Target, a B30.2/SPRY domain-containing protein from Otomorpha: MQHRTYWSFRGTSLYWHRYEAVHRLSSIPPNSSLRLNLCVSLWSDFCSFTLDPNTVEKYILLSEEGRVATYKRRSQKYPEHPERFEGHPQVLCRERVSGFCYWEVKWSGRIVNVAISYKEVPRKGRTDECGFGRNQQSWKLCCSQQGFSFWHDNSRTDIPIPPGSSSIVGVFVNHRAGRLAFYSVSGDTVTLLHRVKTTFSQPLYPGFWVGDRSSVKICVE
Starting binder, a nanobody: QVQLQESGGGLVQPGGSLRLSCAASGSLSSFQIVGWYRQDPGKGRELVALIFIDGYTNYAGSVKGRFTISRDNAKNTVYLEMSSLKPEDTAVYYCNALRFRGSRSVYEFWGQGTQVTVSS

The predicted pose of the binder on its target:
């Protein structure tokens, strides 16, 4: 139980913004038990993710302070970088998943993939080892107008479209428990699309594959 | 605004069983973490059990194997099934729910509490 009680803040602007939101909701004077419960019971940081411009593939435009990735048919002018994807139109987030996290993404267009990956996924090439969900290093939900599919280690599971489905996908990761789940989010309704029980042996990073005429946004509100 | 209302507390003998309910006034499916806490007089609240949006559960060591948390999204209700109750389980039990909306919004809701008393 010694590591069940931790409270960690990462980065100044992202951590303090999230901390301020939690503090406002839980600052009920004069009961300090509310603050202690937040420290003890959550076991994780609140999740705030930004797209890492050092990893972004040359056809993906990043915008809205690293929260939106949009495929463009014209190559963007990014400096060369060892961690930049070349071959697959992919990007990783800068922040790793700590403890457990829930976040929402909004996608649009023809097709996007919402992924979780180890950082060591290869960057250069069009091979399966570089593509999210096509190797043992990564997991993804493929989202398209025709439906959803889950991929890991190049194994595909087709997922029926829930009634009233929307373009907002919720992602839940519990790193310690080895759990990953994807949800369709519509207003106040959250519907399970797929869940995974496994062992995560390395830090996990959110990532995206963005198809032609498509865009994805990490929801902040 | 979501409101949480606990029920099912009461007086029970050691070894007995009790079922607590926490009814939510809104859609329970939107909460990523729901749980039960308990509080002795003059002390802070302690975690008893959590249930996550994906169905994963977590329990305090002192109640593991005796308590079971579950959720029924159709009824917007969370349950705590308590068995093999001991005098040290005597406390006010509180329902708690967390809703995450994007990276900037976390909402926390508490019920009013329900008393559980285990005495011979």
């Amino acid at each position: 139980m010694q590591h069940r009680t931790y409270w960690s803040f990462r980065g100044t602007s992202l951590y303090w913004h999230r901390y301020e939101a939690v503090h406002r909701l839980s600052s009920i004077p004069p009961n300090s038990s509310l603050r202690l419960n937040l420290c003890v019971s959550l076991w994780s940081d609140f999740c705030s993710f930004t797209l890492d411009p050092n990893t972004v593939e040359k056809y993906i435009l990043l915008s809205e302070e690293g929260r939106v990735a949009t495929y463009k048919r014209r190559s963007q002018k990014y400096p060369e970088h060892p961690e930049r994807f070349e071959g697959h139109p992919q990007v990783l987030c800068r922040e790793r998943v700590s403890g457990f996290c829930y976040w929402e993404v909004k996608w649009s267009g023809r097709i996007v993939n919402v992924a979780i990956s180890y950082k060591e996924v290869p960057r250069k090439g069009r091979t399966d080892e570089c593509g999210f969900g096509r190797n043992q290093q990564s997991w993804k939900l493929c989202c398209s107008q025709q439906g959803f599919s889950f991929w890991h280690d190049n194994s595909r599971t087709d997922i029926p479209i829930p009634p009233g489905s929307s373009s907002i996908v919720g992602v839940f990761v519990n790193h310690r428990a080895g759990r990953l789940a994807f949800y369709s989010v519509s207003g106040d309704t959250v519907t399970l699309l797929h869940r995974v029980k496994t062992t995560f042996s390395q830090p996990l990073y959110p990532g995206f594959w963005v198809g032609d005429r498509s865009s994805v946004k990490i929801c902040v509100e | 605004q979501v409101q949480l209302q606990e029920s099912g507390g009461g007086l029970v003998q050691p070894g007995g069983s009790l079922r607590l309910s926490c009814a939510a006034s809104g859609s329970l499916s939107s909460f990523q973490i729901v749980g039960w806490y308990r509080q002795d007089p003059g002390k802070g609240r302690e975690l008893v059990a959590l249930i996550f949006i994906d169905g994963y559960t977590n329990y305090a060591g002192s109640v593991k194997g005796r308590f079971t948390i579950s959720r029924d999204n159709a009824k917007n209700t969370v349950y705590l099934e308590m068995s093999s109750l001991k005098p040290e389980d005597t406390a006010v039990y509180y329902c708690n729910a967390l809703r995450f909306r994007g990276s900037r919004s976390v909402y926390e809701f508490w019920g009013q509490g329900t008393q559980v008393t285990v005495s011979s």

Residues are numbered sequentially along each chain. Every complex here is a computer model, and each statement about binding is a prediction from those models, not a measurement.

The nanobody's loops meet a patch of the target rich in aromatic residues, including Phe100, Tyr102 and Phe172, with charged Arg179 and Asp188 nearby. In the starting model, binder Ile33 and Phe52 rest on target Phe100, binder Asp54 forms a salt bridge with target Arg179, and the side chain of binder Ser27 hydrogen-bonds to the backbone of target Asp188. Binder Arg104 pairs with the backbone of target Val220 but sits near target Arg67, a like charge. This design is the first template. Each variant is compared with the current template, which changes only when a variant is predicted to be better.

## Variant 1: positions 32, 100 and 104

I'm curious: do Gln32 to Ala, Phe100 to Leu and Arg104 to Gly together leave the target bound more firmly than the template does?

Prediction: No, less firmly; the template stays. Gln32 lies against target Tyr102, while Ala32 has no lasting contact. Leu100 does settle on target Trp43 and Tyr102, but Gly104 loses Arg104's backbone pairing with Val220. One inference is that the smaller residues at 32 and 104 offer the target too little surface.

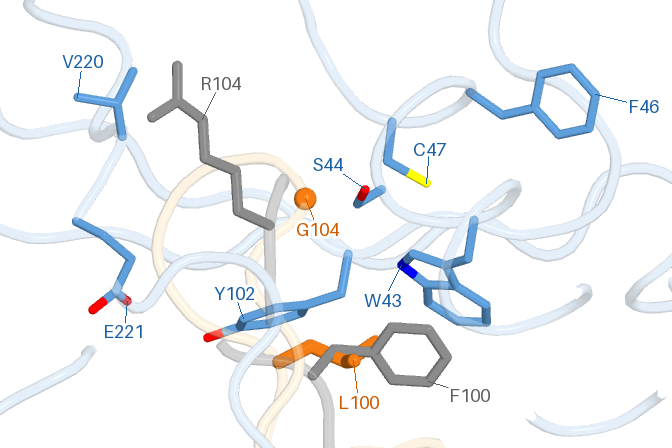
Arg104 to Gly and Phe100 to Leu near target Trp43, Tyr102 and Val220, with old side chains gray, new ones orange and target residues blue. In every panel, a dashed line is a polar contact in that particular model; the text goes by what most predictions agree on, which may be fewer bonds.

## Variant 2: positions 33, 104 and 107

How would Ile33 to Lys, Arg104 to Asn and Tyr107 to Arg change the interaction with the target?

Prediction: They would weaken it greatly, so the template stays. Ile33 covers target Phe100; Lys33 finds no stable partner. Asn104 only grazes Ser44, Val220 and Glu221, and position 107 has no steady contact either way. Probably a charged lysine is a poor stand-in for a greasy side chain here.

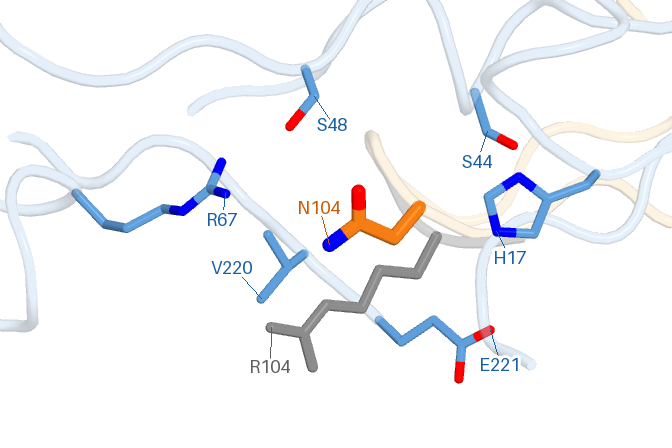
Arg104 to Asn beside target Arg67, Val220 and Glu221.

## Variant 3: positions 27, 50 and 56

Is the variant with Ser27 to Asp, Leu50 to Val and Tyr56 to Lys a stronger binder?

Prediction: No, it's a much weaker binder, and the template stays. The model cannot place this variant reliably, so only the old contacts can be read: Ser27 bonding to the backbone of Asp188, and Tyr56 resting on target Ala177 and Arg179. Leu50 has no steady contact. A likely problem is like charge, with Asp27 facing Asp188 and Lys56 facing Arg179.

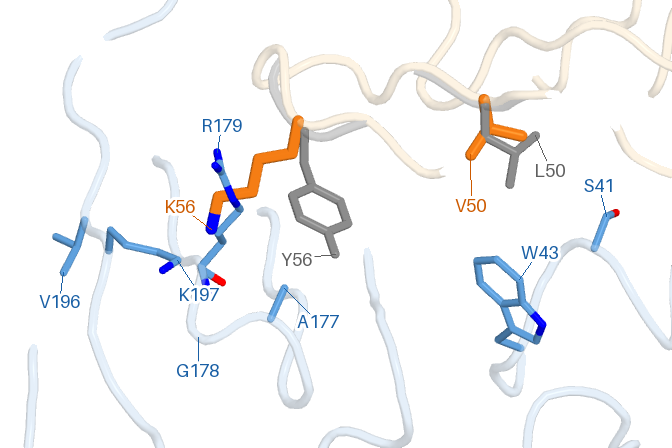
Tyr56 to Lys and Leu50 to Val, laid onto the earlier design's pose, near target Trp43, Ala177 and Arg179.

## Variant 4: positions 58, 102 and 103

Does binding survive Asn58 to Val, Gly102 to Ser and Ser103 to Gly intact?

Prediction: Yes, and it improves; this variant becomes the template. Ser102 now rests on target Trp103 and Cys219, where Gly102 made only light contacts. Gly103 gives up Ser103's backbone pairing with Cys219 and Val220, and Arg104 loses Val220 too. Position 58 touches nothing steadily. With losses this visible, the contacts alone don't explain the gain.

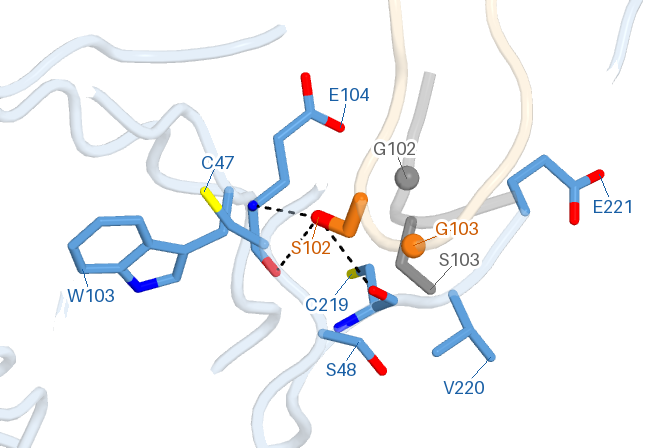
Gly102 to Ser and Ser103 to Gly near target Trp103, Cys219 and Val220.

## Variant 5: positions 32, 103 and 106

Is it true that Gln32 to Asn, Gly103 to Ser and Val106 to Pro would leave binding to the target unaffected?

Prediction: No, binding would drop sharply, and the template stays. No trustworthy placement emerges. In the template, Gln32 lies on target Tyr102, Gly103 lightly meets Cys47, and Val106 has no steady contact. Asn32 is shorter and may reach Tyr102 less well, but the three substitutions cannot be separated.

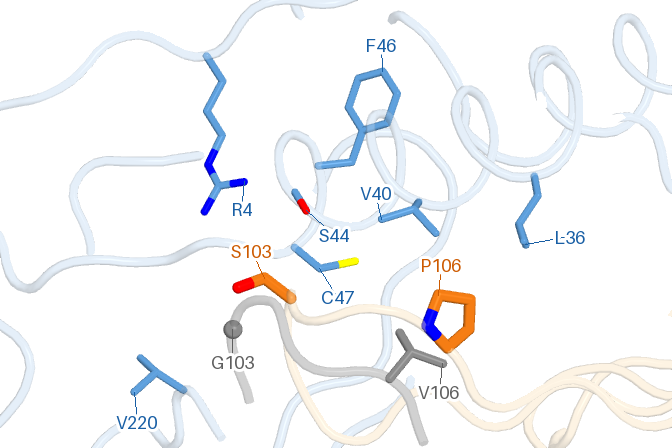
Gly103 to Ser and Val106 to Pro near target Val40, Ser44 and Cys47.

## Variant 6: positions 29, 100 and 106

Verdict on Ser29 to His, Phe100 to Tyr and Val106 to Ile?

Prediction: Strongly detrimental; the template stays. Again the model gives no dependable pose. Ser29 had been packing on target Val190 and hydrogen-bonding to its backbone, and Phe100 had been resting on target Tyr102. Val106 was not steadily engaged. Perhaps the bulkier histidine disturbs the snug spot that serine occupies.

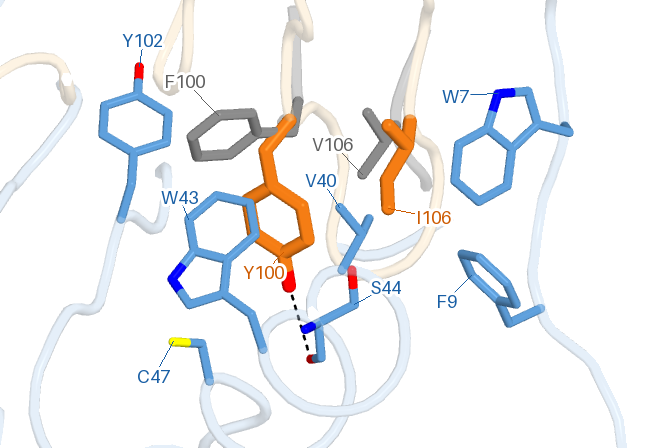
Val106 to Ile and Phe100 to Tyr near target Val40, Trp43 and Tyr102.

## Variant 7: positions 33, 56 and 108

Would Ile33 to Val, Tyr56 to Lys and Glu108 to Asp leave the target bound more firmly than the template does?

Prediction: No, far less firmly, so the template stays. The new pose is too uncertain to read. What was at stake is clear: Ile33 against target Trp43 and Phe100, and Tyr56 against Ala177 and Arg179. Glu108 had no steady contact. Lys56 would again bring a positive charge towards Arg179, a plausible source of trouble.

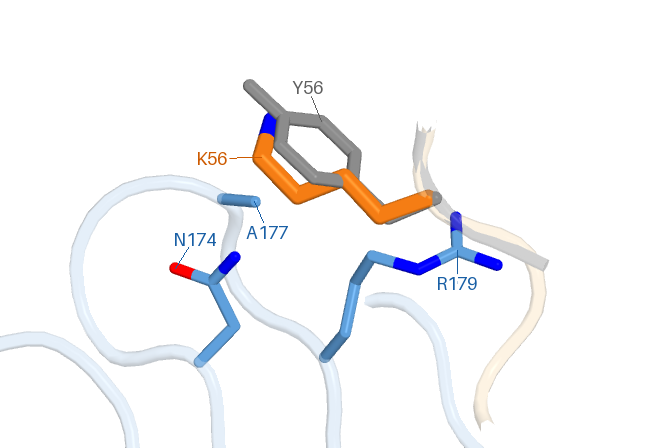
Tyr56 to Lys, laid onto the earlier design's pose, near target Asn174, Ala177 and Arg179.

## Variant 8: positions 30, 99 and 105

How would Ser30 to Ile, Arg99 to Lys and Ser105 to Arg change the interaction with the target?

Prediction: They would strengthen it, and this variant becomes the template. Ile30 keeps Ser30's packing on target Asp188, while Lys99 and Arg105 make no steady contacts. The gains lie elsewhere, as the pose shifts: binder Ser102 pairs backbone to backbone with target Tyr102, and Val106 meets Val40. The benefit may therefore be indirect.

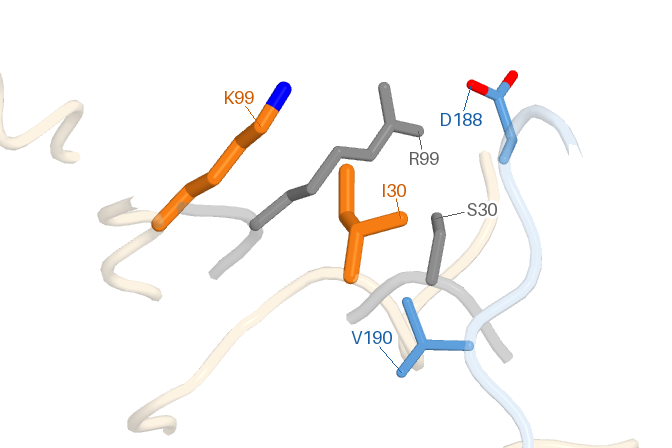
Ser30 to Ile and Arg99 to Lys near target Asp188 and Val190.

## Variant 9: positions 50, 102 and 104

Is the variant with Leu50 to Val, Ser102 to Leu and Arg104 to His a stronger binder?

Prediction: No, it's a weaker binder, and the template stays. Yet Val50 packs on target Leu36, Leu102 covers Cys47, Trp103 and Val220, and His104 reaches Glu221. Against that, Ser102's backbone pairing moves from Tyr102 to Glu221, and binder Arg101 leaves Tyr102. The contacts don't account for the decline; more touching is not always better.

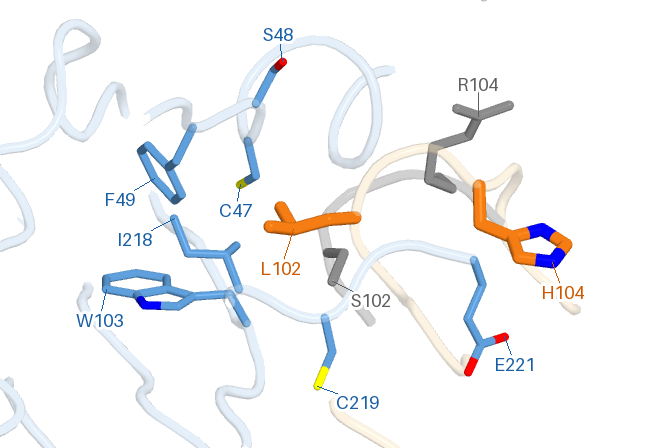
Ser102 to Leu and Arg104 to His near target Cys47, Trp103 and Glu221.

## Variant 10: positions 54, 55 and 58

Does binding survive Asp54 to Gln, Gly55 to Thr and Val58 to Ala intact?

Prediction: No, it weakens badly; the template stays. The variant has no reliable pose. Asp54 held a salt bridge with target Arg179, packed on Phe172, and used its backbone to bond with Arg179, Tyr183 and Arg195. Gly55 and Val58 made only light contacts. Gln54 carries no charge, so it cannot replace the salt bridge, a likely part of the loss.

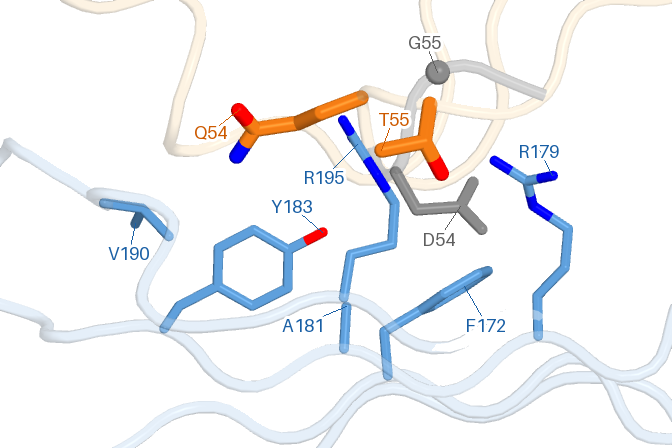
Asp54 to Gln and Gly55 to Thr, laid onto the earlier design's pose, near target Phe172, Arg179 and Tyr183.

## Variant 11: positions 58, 102 and 103

Is it true that Val58 to Tyr, Ser102 to Leu and Gly103 to Met would leave binding to the target unaffected?

Prediction: No, binding would drop steeply, and the template stays. The new arrangement cannot be trusted. Before, Val58 brushed target Tyr19, Ser102 paired with the backbone of Tyr102, and Gly103 used its own backbone to bond with Ser44. Larger side chains may crowd this close stretch.

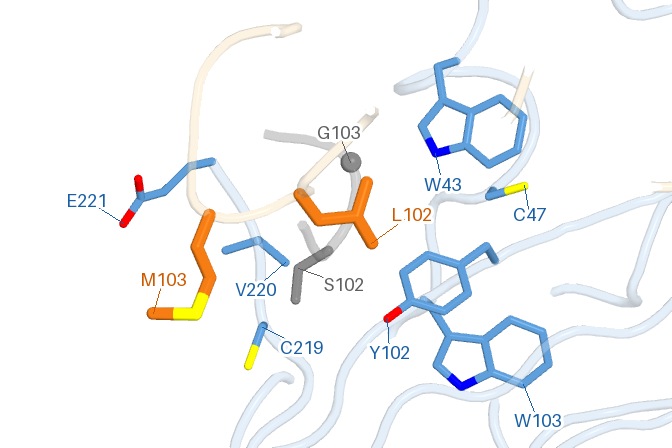
Ser102 to Leu and Gly103 to Met near target Cys47, Tyr102 and Trp103.

## Variant 12: positions 30, 32 and 106

Verdict on Ile30 to Ser, Gln32 to Ile and Val106 to Pro?

Prediction: Beneficial; this variant becomes the template. Ile32 packs on target Trp43 as well as Tyr102, which Gln32 already touched. Pro106 trades Val40 and Ser41 for Trp43, while Ser30 keeps only light contact with Asp188 and Val190. Binder Arg101 loses its salt bridge with Glu104. A greasy side chain at 32 plausibly suits the aromatic surroundings.

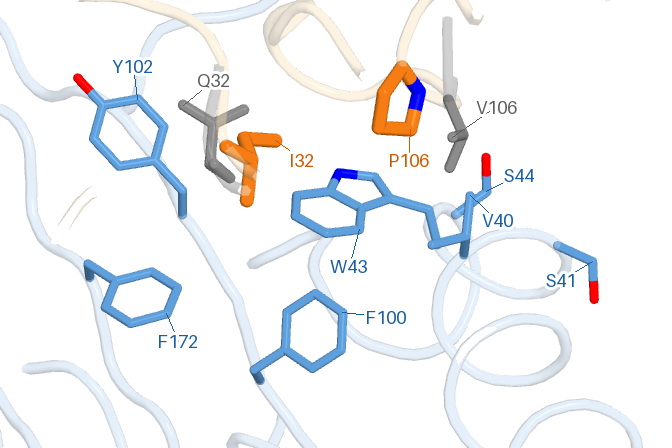
Gln32 to Ile and Val106 to Pro near target Val40, Trp43 and Tyr102.

## Variant 13: positions 27, 29 and 98

Would the target be bound more firmly than by the template after Ser27 to Arg, Ser29 to Leu and Leu98 to Arg?

Prediction: No, less firmly; the template stays. Arg27 swaps its bond to the backbone of Asp188 for one to Thr189. Leu29 still packs on Val190, but its side chain cannot hydrogen-bond as Ser29's did to the backbones of Asp188 and Val190, a likely cost. Arg98 stays on Val40, and binder Arg101 loses its salt bridge with Glu221.

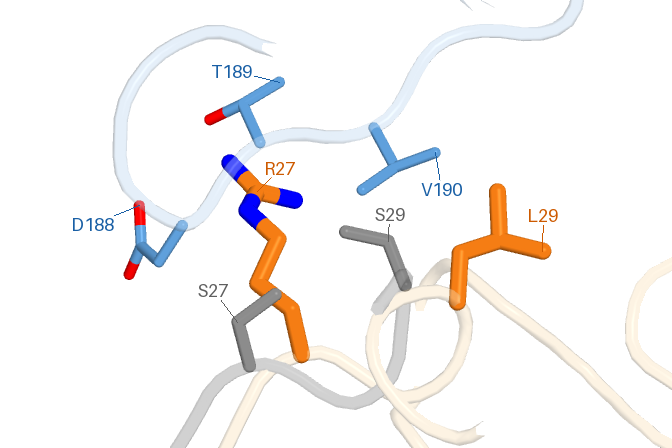
Ser29 to Leu and Ser27 to Arg near target Asp188, Thr189 and Val190.

## Variant 14: positions 32, 50 and 52

How would Ile32 to Phe, Leu50 to Trp and Phe52 to Tyr change the interaction with the target?

Prediction: They would weaken it severely, so the template stays. Phe32 gains target Phe172 and Tyr183 but leaves Trp43. Trp50 loses Leu36, and Tyr52 merely grazes Phe172 and Asn174, where Phe52 packed on Phe100 and Phe172. Ser27 and Ser29 also lose their bonds to Asp188. The added bulk may push the loops out of register.

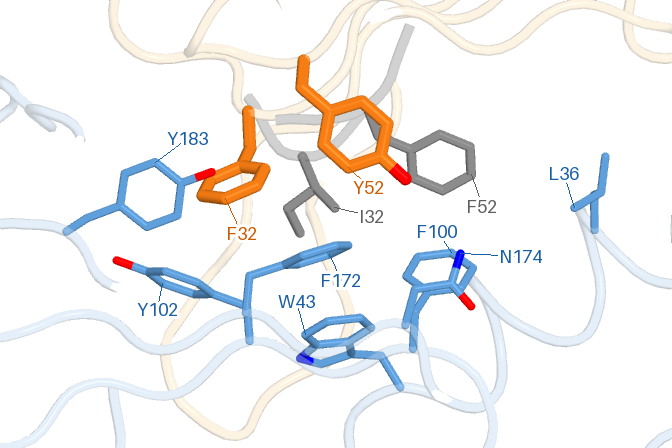
Ile32 to Phe and Phe52 to Tyr near target Trp43, Phe100 and Phe172.

## What this target wants from a binder

The best design overall is variant 12, predicted to bind far better than the start: QVQLQESGGGLVQPGGSLRLSCAASGSLSSFIIVGWYRQDPGKGRELVALIFIDGYTVYAGSVKGRFTISRDNAKNTVYLEMSSLKPEDTAVYYCNALKFRSGRRPYEFWGQGTQVTVSS

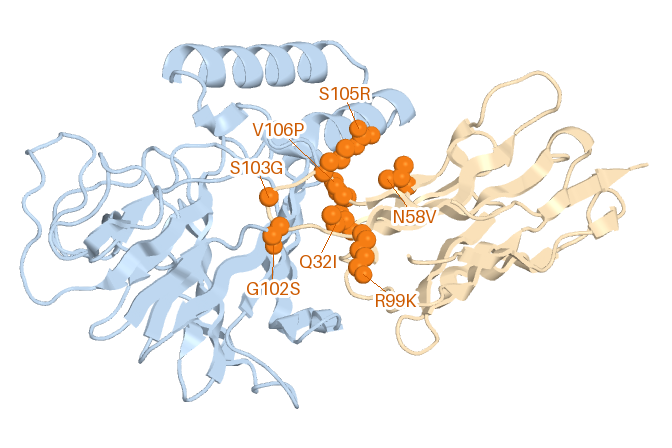
The whole final complex, with the target pale blue, the binder pale orange and side chains that differ from the start shown as orange spheres.

The predictions favor a greasy centre: Ile32, Ile33, Phe52 and Ile53 against the target's aromatic patch. At 32, Ala, Asn and Phe all appear in weaker variants; at 33, so do Lys and Val. Beside this centre, keep Asp54 for Arg179 and Tyr56 against Ala177 and Arg179. Lysine at 56 appears twice, both times with a large predicted loss.

At the edge, small, polar Ser27 and Ser29 suit the backbone around Asp188 and Val190. In the third loop, Phe100 rests on the aromatics, Ser102 and Gly103 stay compact, and Arg101 pairs with Glu221. Pro106 appears in both a poor variant and the best one, so its value seems to depend on its neighbors.

Avoid like charges near Arg179 and Asp188, and avoid bulk where the loops fit closely. Because substitutions always came in threes, each lesson about a single position remains tentative.